# Designing a helical minibinder against a PIN domain protein

The site on this PIN domain-containing protein posed a problem of mixed chemistry: nonpolar and aromatic side chains lay among lysines and acidic residues, so a binder had to cover greasy surface while accommodating nearby charges. All structures and effects on binding described here came from computer prediction, not laboratory testing.

Target sequence: MIILDTSFIVAYYNTRDENHERAAELMKTLVNGEYGDLRITDYVFDECMTVMLIRLKSLPETIKIGELIKKSMEIFSVGKEIFEESWILFKRQKETAFSFTDCTTLEVMKKMGMGNIATFDRDFKKVKSINVIGF

Starting binder sequence: SSRLEQLALRVARAIPDDPEEALREMREFVREARENGMSDDEILEFLEEFVEDNAEALGDNTRRFYAFFGLALQ

This is the structural model for those sequences.
């Protein structure tokens, strides 16, 4: 399994994103199943819909993207336990600037034994236990 | 149409062993659907029905099938 973050998904679906071509190329590799199924958290889905609506200024296009995400990716529900652990991680970070959503992604990876993330956020490179795909 | 169903089935069959062919066939499917006057929403509804009717051909590849559709819309 591989988890994707907001930076990757927004780059993939927004053709004007500076990382769009790289995201599209990587998505071809991911869809081949090299890392298995694609996963996101419901917090990432929320963030993606908010950002895409702002960037595209089109509810119909944003809905289309949301449907494609829901059909092509597994959406993991962040529950109370992961939420509380993510808050602890968020407060204790020192050399990174992870959002709370990023912390929920890291805690999901830990709980589920996932080692692979697709992202363009360089702060993930500072986490020794994970393999970053995007650079 | 029978042609669109045949193209979608070719995508499903290609996914396990030939992802480049799967993408090529999905692009052909989208092109043909658009030439028939289908909107992207109508195409997605067609694919939803196809997935329901062809679960055996897709097996565990349903998410990948939709991921190839997303690529072909690019």
């Amino acid at each position: 399994m591989i988890i994707l973050d907001t930076s990757f998904i927004v780059a993939y679906y927004n053709t004007r994103d500076e990382n769009h071509e790289r995201a599209a190329e990587l998505m071809k590799t991911l869809v081949n199943g090299e890392y298995g199924d694609l996963r996101i958290t419901d917090y990432v889905f929320d963030e993606c819909m908010t950002v895409m609506l702002i960037r595209l200024k089109s509810l119909p296009e944003t809905i289309k993207i949301g449907e494609l995400i829901k059909k092509s990716m597994e959406i993991f529900s962040v529950g109370k336990e992961i939420f509380e652990e993510s808050w602890i991680l968020f407060k204790r970070q020192k050399e990174t600037a992870f959002s709370f959503t990023d912390c929920t992604t890291l805690e999901v990876m830990k709980k589920m034994g996932m080692g692979n993330i697709a992202t363009f956020d360089r702060d993930f490179k500072k986490v020794k236990s994970i393999n970053v795909i995007g650079f | 149409s029978s042609r669109l169903e045949q193209l979608a089935l070719r995508v499903a069959r290609a996914i396990p062993d030939d992802p480049e062919e799967a993408l090529r066939e999905m692009r052909e499917f989208v092109r043909e659907a658009r030439e028939n006057g289908m909107s992207d929403d109508e195409i997605l509804e067609f694919l939803e029905e196809f997935v329901e009717d062809n679960a055996e051909a897709l097996g565990d590849n349903t998410r990948r099938f939709y991921a190839f559709f997303g690529l072909a819309l690019q």

The 74-residue binder approached mainly through its third and fourth helices. Each design added substitutions to the template, meaning the best binder up to that point, and was compared with it.

## p.Glu48Gln + p.Phe68Leu

Variant p.Glu48Gln + p.Phe68Leu had lower predicted affinity than the template. Gln48, in helix 3, escaped the like charge of target Glu67 but lost the salt bridge to target Lys71. In helix 4, the new leucine still met target Val31, although binder Leu71 no longer did. Either loss could have outweighed a new salt bridge between binder Arg63 and target Asp37.

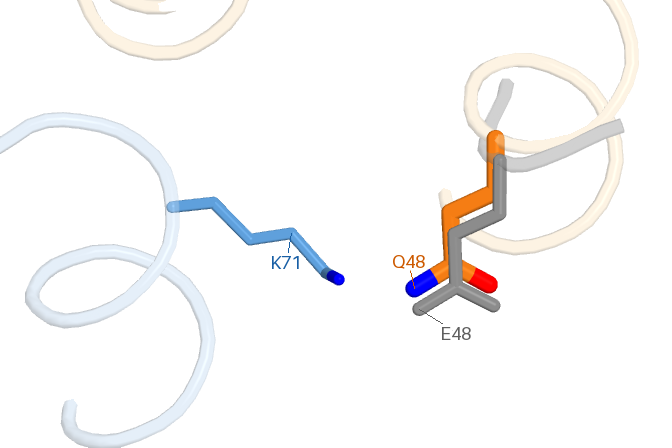
Substitution p.Glu48Gln beside target Lys71, with the old side chain gray, the new one orange and target residues blue. In every panel, a dashed line is a polar contact in that particular model; some don't hold up in repeat predictions, and the text doesn't count them.

## p.Arg63Glu + p.Phe68Tyr

With p.Arg63Glu + p.Phe68Tyr, the complex was predicted to be less stable. Arg63, in helix 4, had lain across target Ser72, Met73 and Glu74. Glutamate kept Ser72 and paired with target Arg39, but brought negative charge near target Asp37 and Glu74. That repulsion may have outweighed the hydrogen bond from Tyr68 to target Asn32.

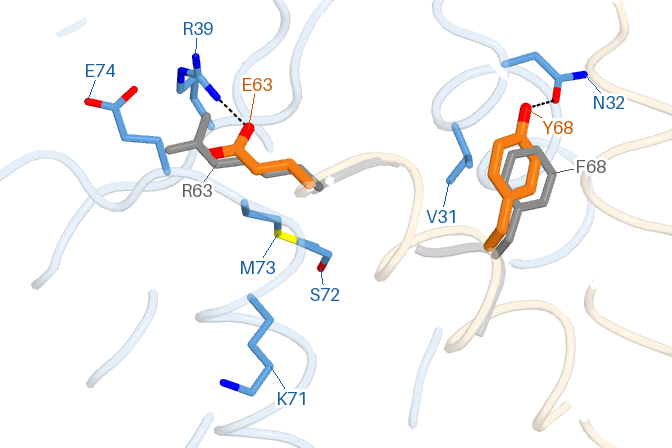
Substitutions p.Arg63Glu + p.Phe68Tyr with target Val31, Asn32, Arg39 and Lys71 through Glu74.

## p.Arg27Ala + p.Glu48Phe

The pair p.Arg27Ala + p.Glu48Phe appeared strongly detrimental to modelled binding. Ala27 removed a helix 2 charge from beside the similarly charged target Lys28. Phe48 touched target Lys71 without a salt bridge, and binder Leu44 lost contact with that lysine. Both replacements of Glu48 thus accompanied setbacks, suggesting that its charge mattered, though neither was tested alone.

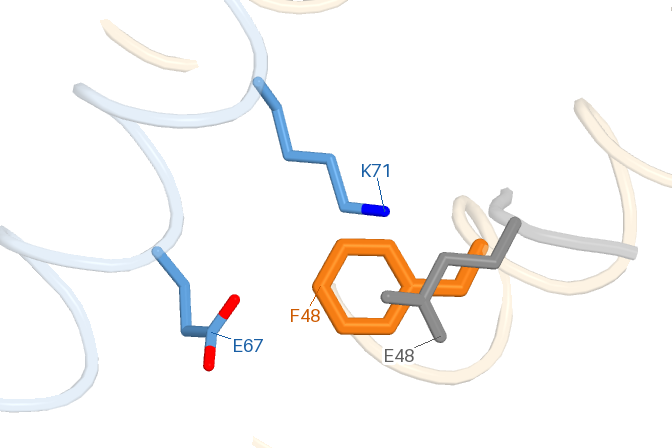
Substitution p.Glu48Phe near target Glu67 and Lys71.

## p.Arg64Val + p.Tyr66Thr

Predicted affinity fell sharply for p.Arg64Val + p.Tyr66Thr, and the binder could not be placed reliably. In helix 4, Arg64 had hydrogen-bonded to the backbone of target Val31 and Asn32, while Tyr66 had rested against target Lys71 and Ser72. The short, branched replacements probably lacked that reach and may also have strained the helix.

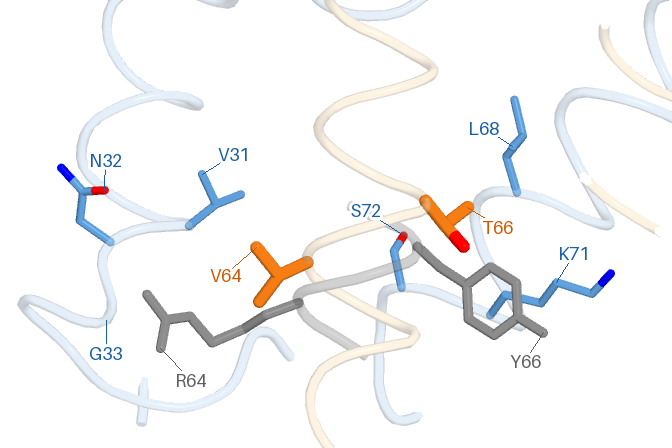
Substitutions p.Arg64Val + p.Tyr66Thr with target Val31 through Gly33, Leu68, Lys71 and Ser72.

## p.Tyr66Asp + p.Leu71Arg

Once the binder acquired p.Tyr66Asp + p.Leu71Arg, the modelled complex was far less stable, with no dependable binding position. Leu71, in helix 4, had nestled among target Tyr12, Met27, Lys28 and Val31. Charge plausibly suited that largely nonpolar patch poorly, but the simultaneous loss of the Tyr66 ring confounded the result.

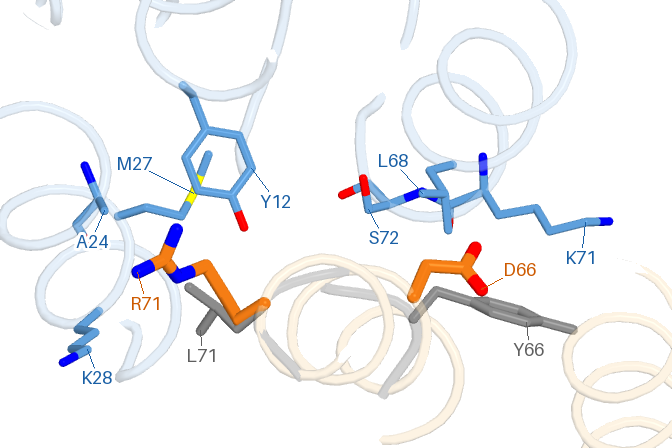
Substitutions p.Tyr66Asp + p.Leu71Arg laid onto the template's pose, with target Tyr12, Ala24, Met27, Lys28, Leu68, Lys71 and Ser72.

## p.Gln6Glu + p.Tyr66Phe

The combination p.Gln6Glu + p.Tyr66Phe appeared inconsequential for predicted binding, so the template stayed. Position 6, in helix 1, made no lasting target contact with either residue. Phe66 preserved the contacts with target Lys71 and Ser72, suggesting that the tyrosine hydroxyl was dispensable.

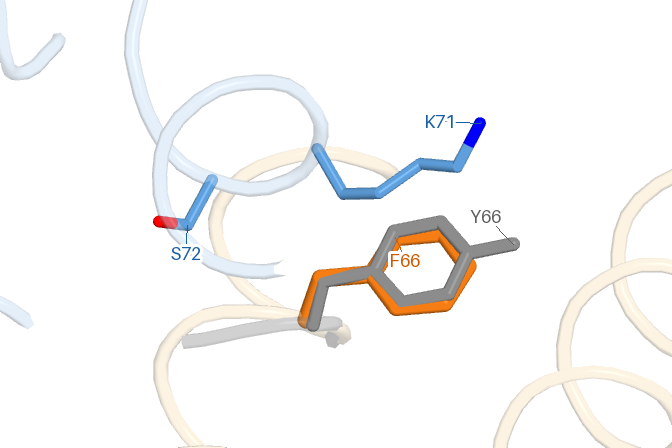
Substitution p.Tyr66Phe against target Lys71 and Ser72.

## p.Asp41Leu

Variant p.Asp41Leu had higher predicted affinity and became the template. Asp41, in helix 3, had not engaged the target consistently, whereas leucine settled against target Lys64. Binder Asp40 added close contact with the same lysine, and binder Leu44 reached target Glu67. Leucine probably covered the lysine's hydrocarbon stem, a useful surface despite its charged tip.

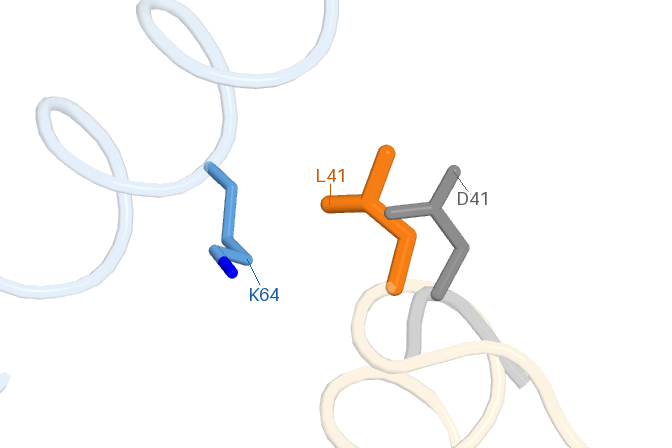
Substitution p.Asp41Leu beside target Lys64.

## p.Arg63His + p.Leu71Asn

With p.Arg63His + p.Leu71Asn, the complex was expected to be much less stable. His63 retained arginine's contacts, but the polar Asn71 only grazed the patch that leucine had filled. Binder Arg64 also lost its hydrogen bond to target Val31, and binder Leu44 left target Glu67. The contacts implicated position 71 without isolating it.

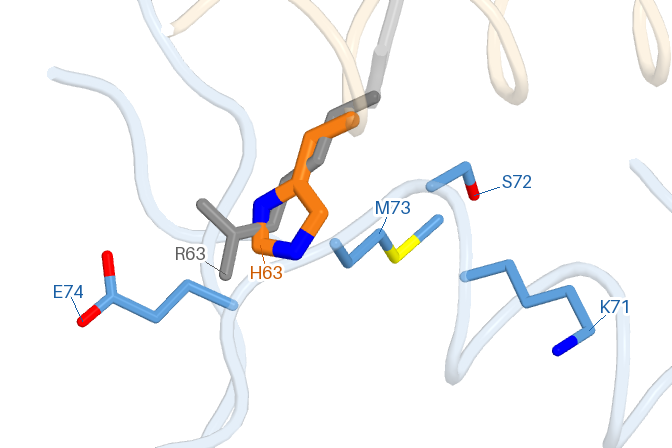
Substitution p.Arg63His with target Lys71 through Glu74.

## p.Tyr66Phe + p.Ala67Gly

The pair p.Tyr66Phe + p.Ala67Gly appeared neutral for modelled binding and was not kept. Phe66 again preserved the ring's contacts. In helix 4, Ala67 had touched target Val31, while glycine merely brushed Val31 and Ser72, so the methyl group seemed to contribute little.

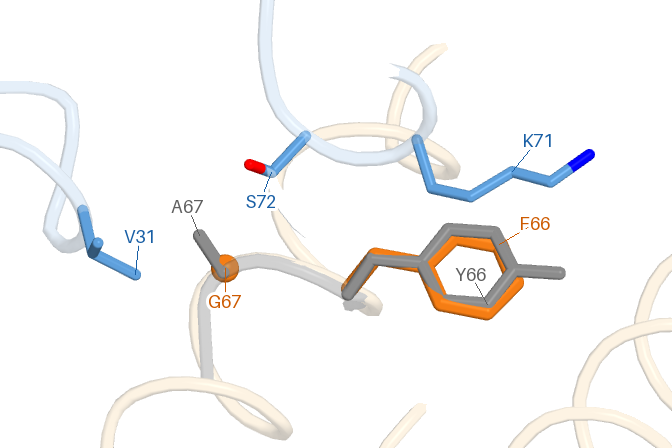
Substitutions p.Tyr66Phe + p.Ala67Gly near target Val31, Lys71 and Ser72.

## p.Pro19Thr + p.Tyr66Asp

Variant p.Pro19Thr + p.Tyr66Asp had far lower predicted affinity and no trustworthy placement. It replaced both the helix 2 proline touching target Asn32 and the ring against target Lys71 and Ser72. Every design lacking an aromatic residue at 66 had now lost its docking, although each carried a second substitution.

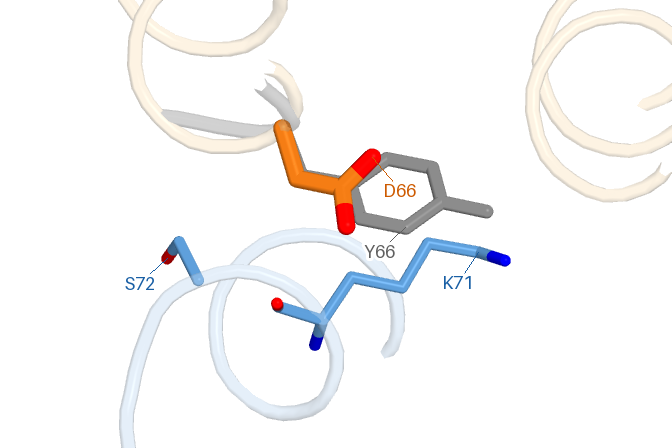
Substitution p.Tyr66Asp near target Lys71 and Ser72.

## p.Leu41Met + p.Arg63Tyr

After p.Leu41Met + p.Arg63Tyr, the modelled complex was about as stable as before, and the template stayed. Methionine maintained the contact with target Lys64. Tyr63 covered target Ser72, Met73 and Glu74 and extended to Lys71, suggesting that a broad side chain could serve without positive charge.

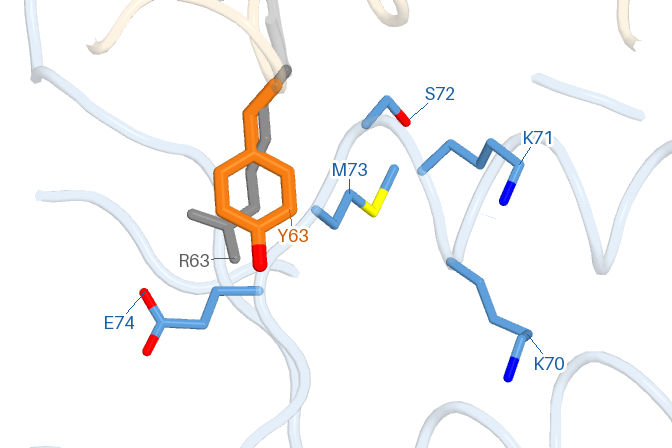
Substitution p.Arg63Tyr with target Lys70 through Glu74.

## p.Arg64Asn

On its own, p.Arg64Asn appeared highly detrimental to predicted binding. Arginine's hydrogen bonds to the backbone of target Val31 and Asn32 gave way to a glancing contact with Val31. Asparagine can also donate hydrogen bonds, but was probably too short to do so here.

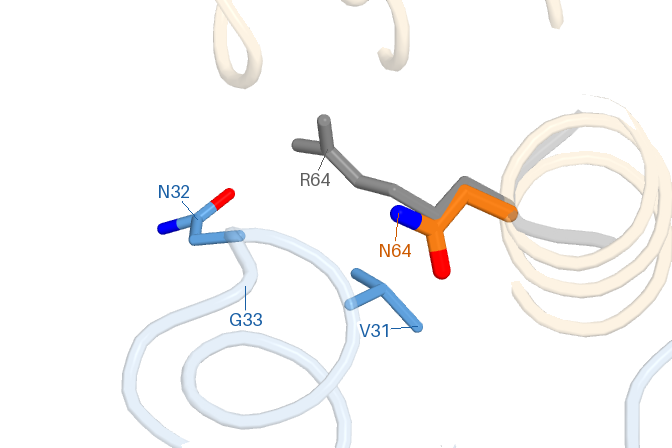
Substitution p.Arg64Asn near target Val31, Asn32 and Gly33.

## p.Pro19Ile

Predicted affinity was lower for p.Pro19Ile. Isoleucine touched target Asn32 just as proline had, so the contacts did not explain the decline. Proline's rigidity may have helped shape helix 2.

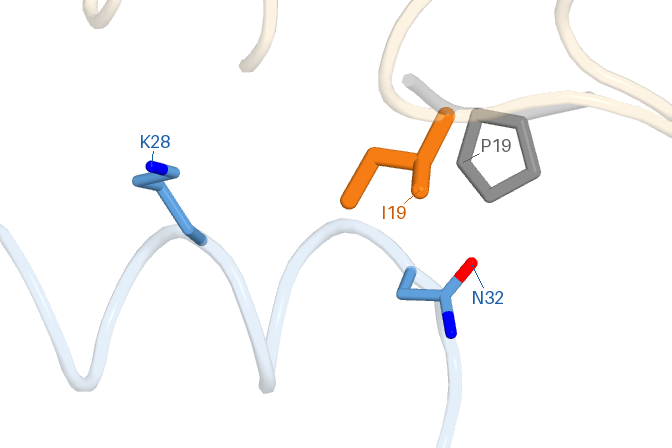
Substitution p.Pro19Ile near target Lys28 and Asn32.

## p.Ala67Gly + p.Gly70Val

With p.Ala67Gly + p.Gly70Val, the complex was predicted to be more stable, and both substitutions entered the template. In helix 4, Gly70 had only skimmed target Tyr12 and Leu68. Valine fitted against both and reached target Tyr13, while its backbone hydrogen-bonded to Tyr12; binder Leu71 gave up its own bond and contact there. Gly67 again hardly met target Val31 and Ser72. Filling a nonpolar gap at 70 was the likelier benefit, but valine was never tested without Gly67.

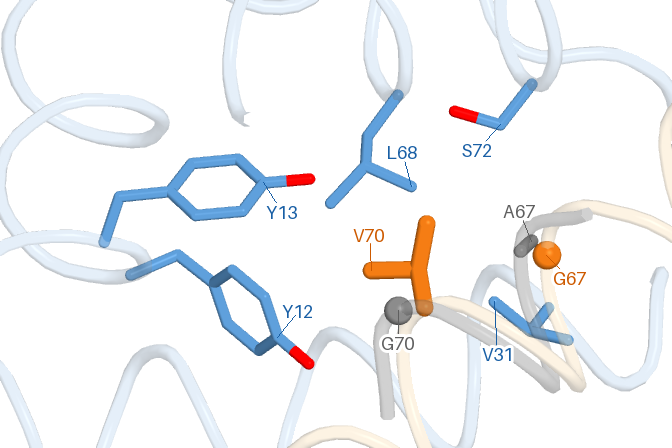
Substitutions p.Ala67Gly + p.Gly70Val with target Tyr12, Tyr13, Val31, Leu68 and Ser72.

## p.Leu44Tyr

Substitution p.Leu44Tyr appeared very harmful to modelled binding. Leucine, in helix 3, had touched target Glu67, and tyrosine additionally reached target Leu68 and Lys71. However, binder Asp40 and Leu41 no longer lay snugly against target Lys64, suggesting that the bulky ring wedged the helix away.

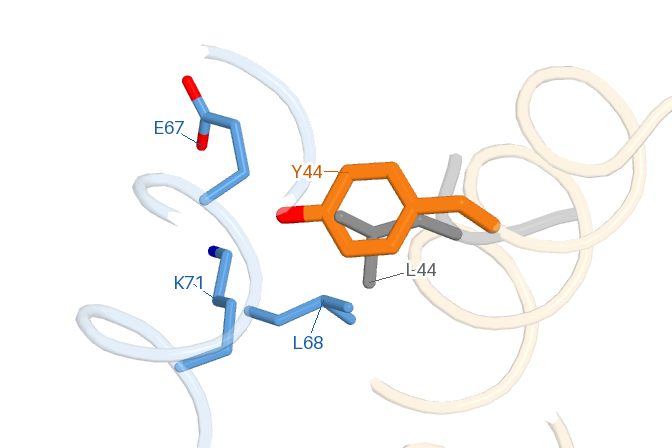
Substitution p.Leu44Tyr with target Glu67, Leu68 and Lys71.

## p.Val51Ala

Variant p.Val51Ala had predicted affinity similar to the template's and was not adopted. Neither side chain at this helix 3 position contacted the target consistently.

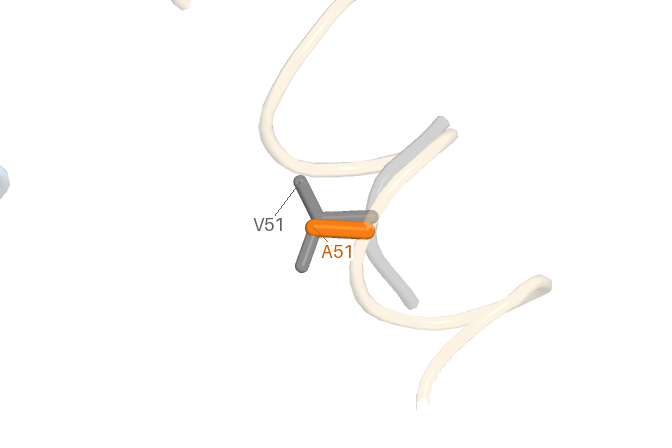
Substitution p.Val51Ala, with no target residue close enough to draw.

## The resulting binder

The best design carried p.Asp41Leu + p.Ala67Gly + p.Gly70Val. Its predicted binding was far better than that of the starting binder, and its interface was modelled with confidence.

Final binder sequence: SSRLEQLALRVARAIPDDPEEALREMREFVREARENGMSDLEILEFLEEFVEDNAEALGDNTRRFYGFFVLALQ

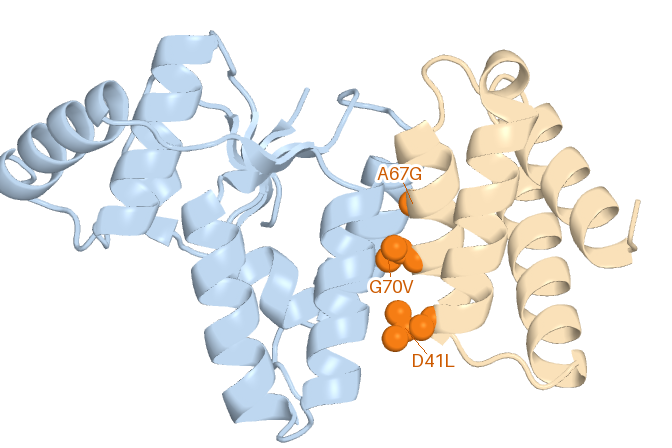
The final complex, with the target pale blue, the binder pale orange and side chains differing from the start as orange spheres.

## What the target asked of a binder

The predictions favored well-fitted nonpolar side chains: binder Val70, alongside Gly67, against target Tyr12, Tyr13 and Leu68; binder Leu71 against target Met27, Lys28 and Val31; and leucine or methionine at binder position 41 against target Lys64. An aromatic ring at binder position 66 seemed to suit target Lys71 and Ser72.

Among polar contacts, the clearest preference was for binder Arg64, reaching the backbone of target Val31 and Asn32. The best design also kept salt bridges from binder Asp40 to target Lys64, binder Glu48 to target Lys71, and binder Arg63 to target Asp37, although tyrosine seemed acceptable at 63.

On the binder, the predictions disfavored shortening Arg64, enlarging Leu44 to tyrosine and replacing Pro19. Evidence from paired substitutions also argued, less firmly, against polar or charged residues at 71, an acid at 63, and losing the ring at 66 or the charge at 48.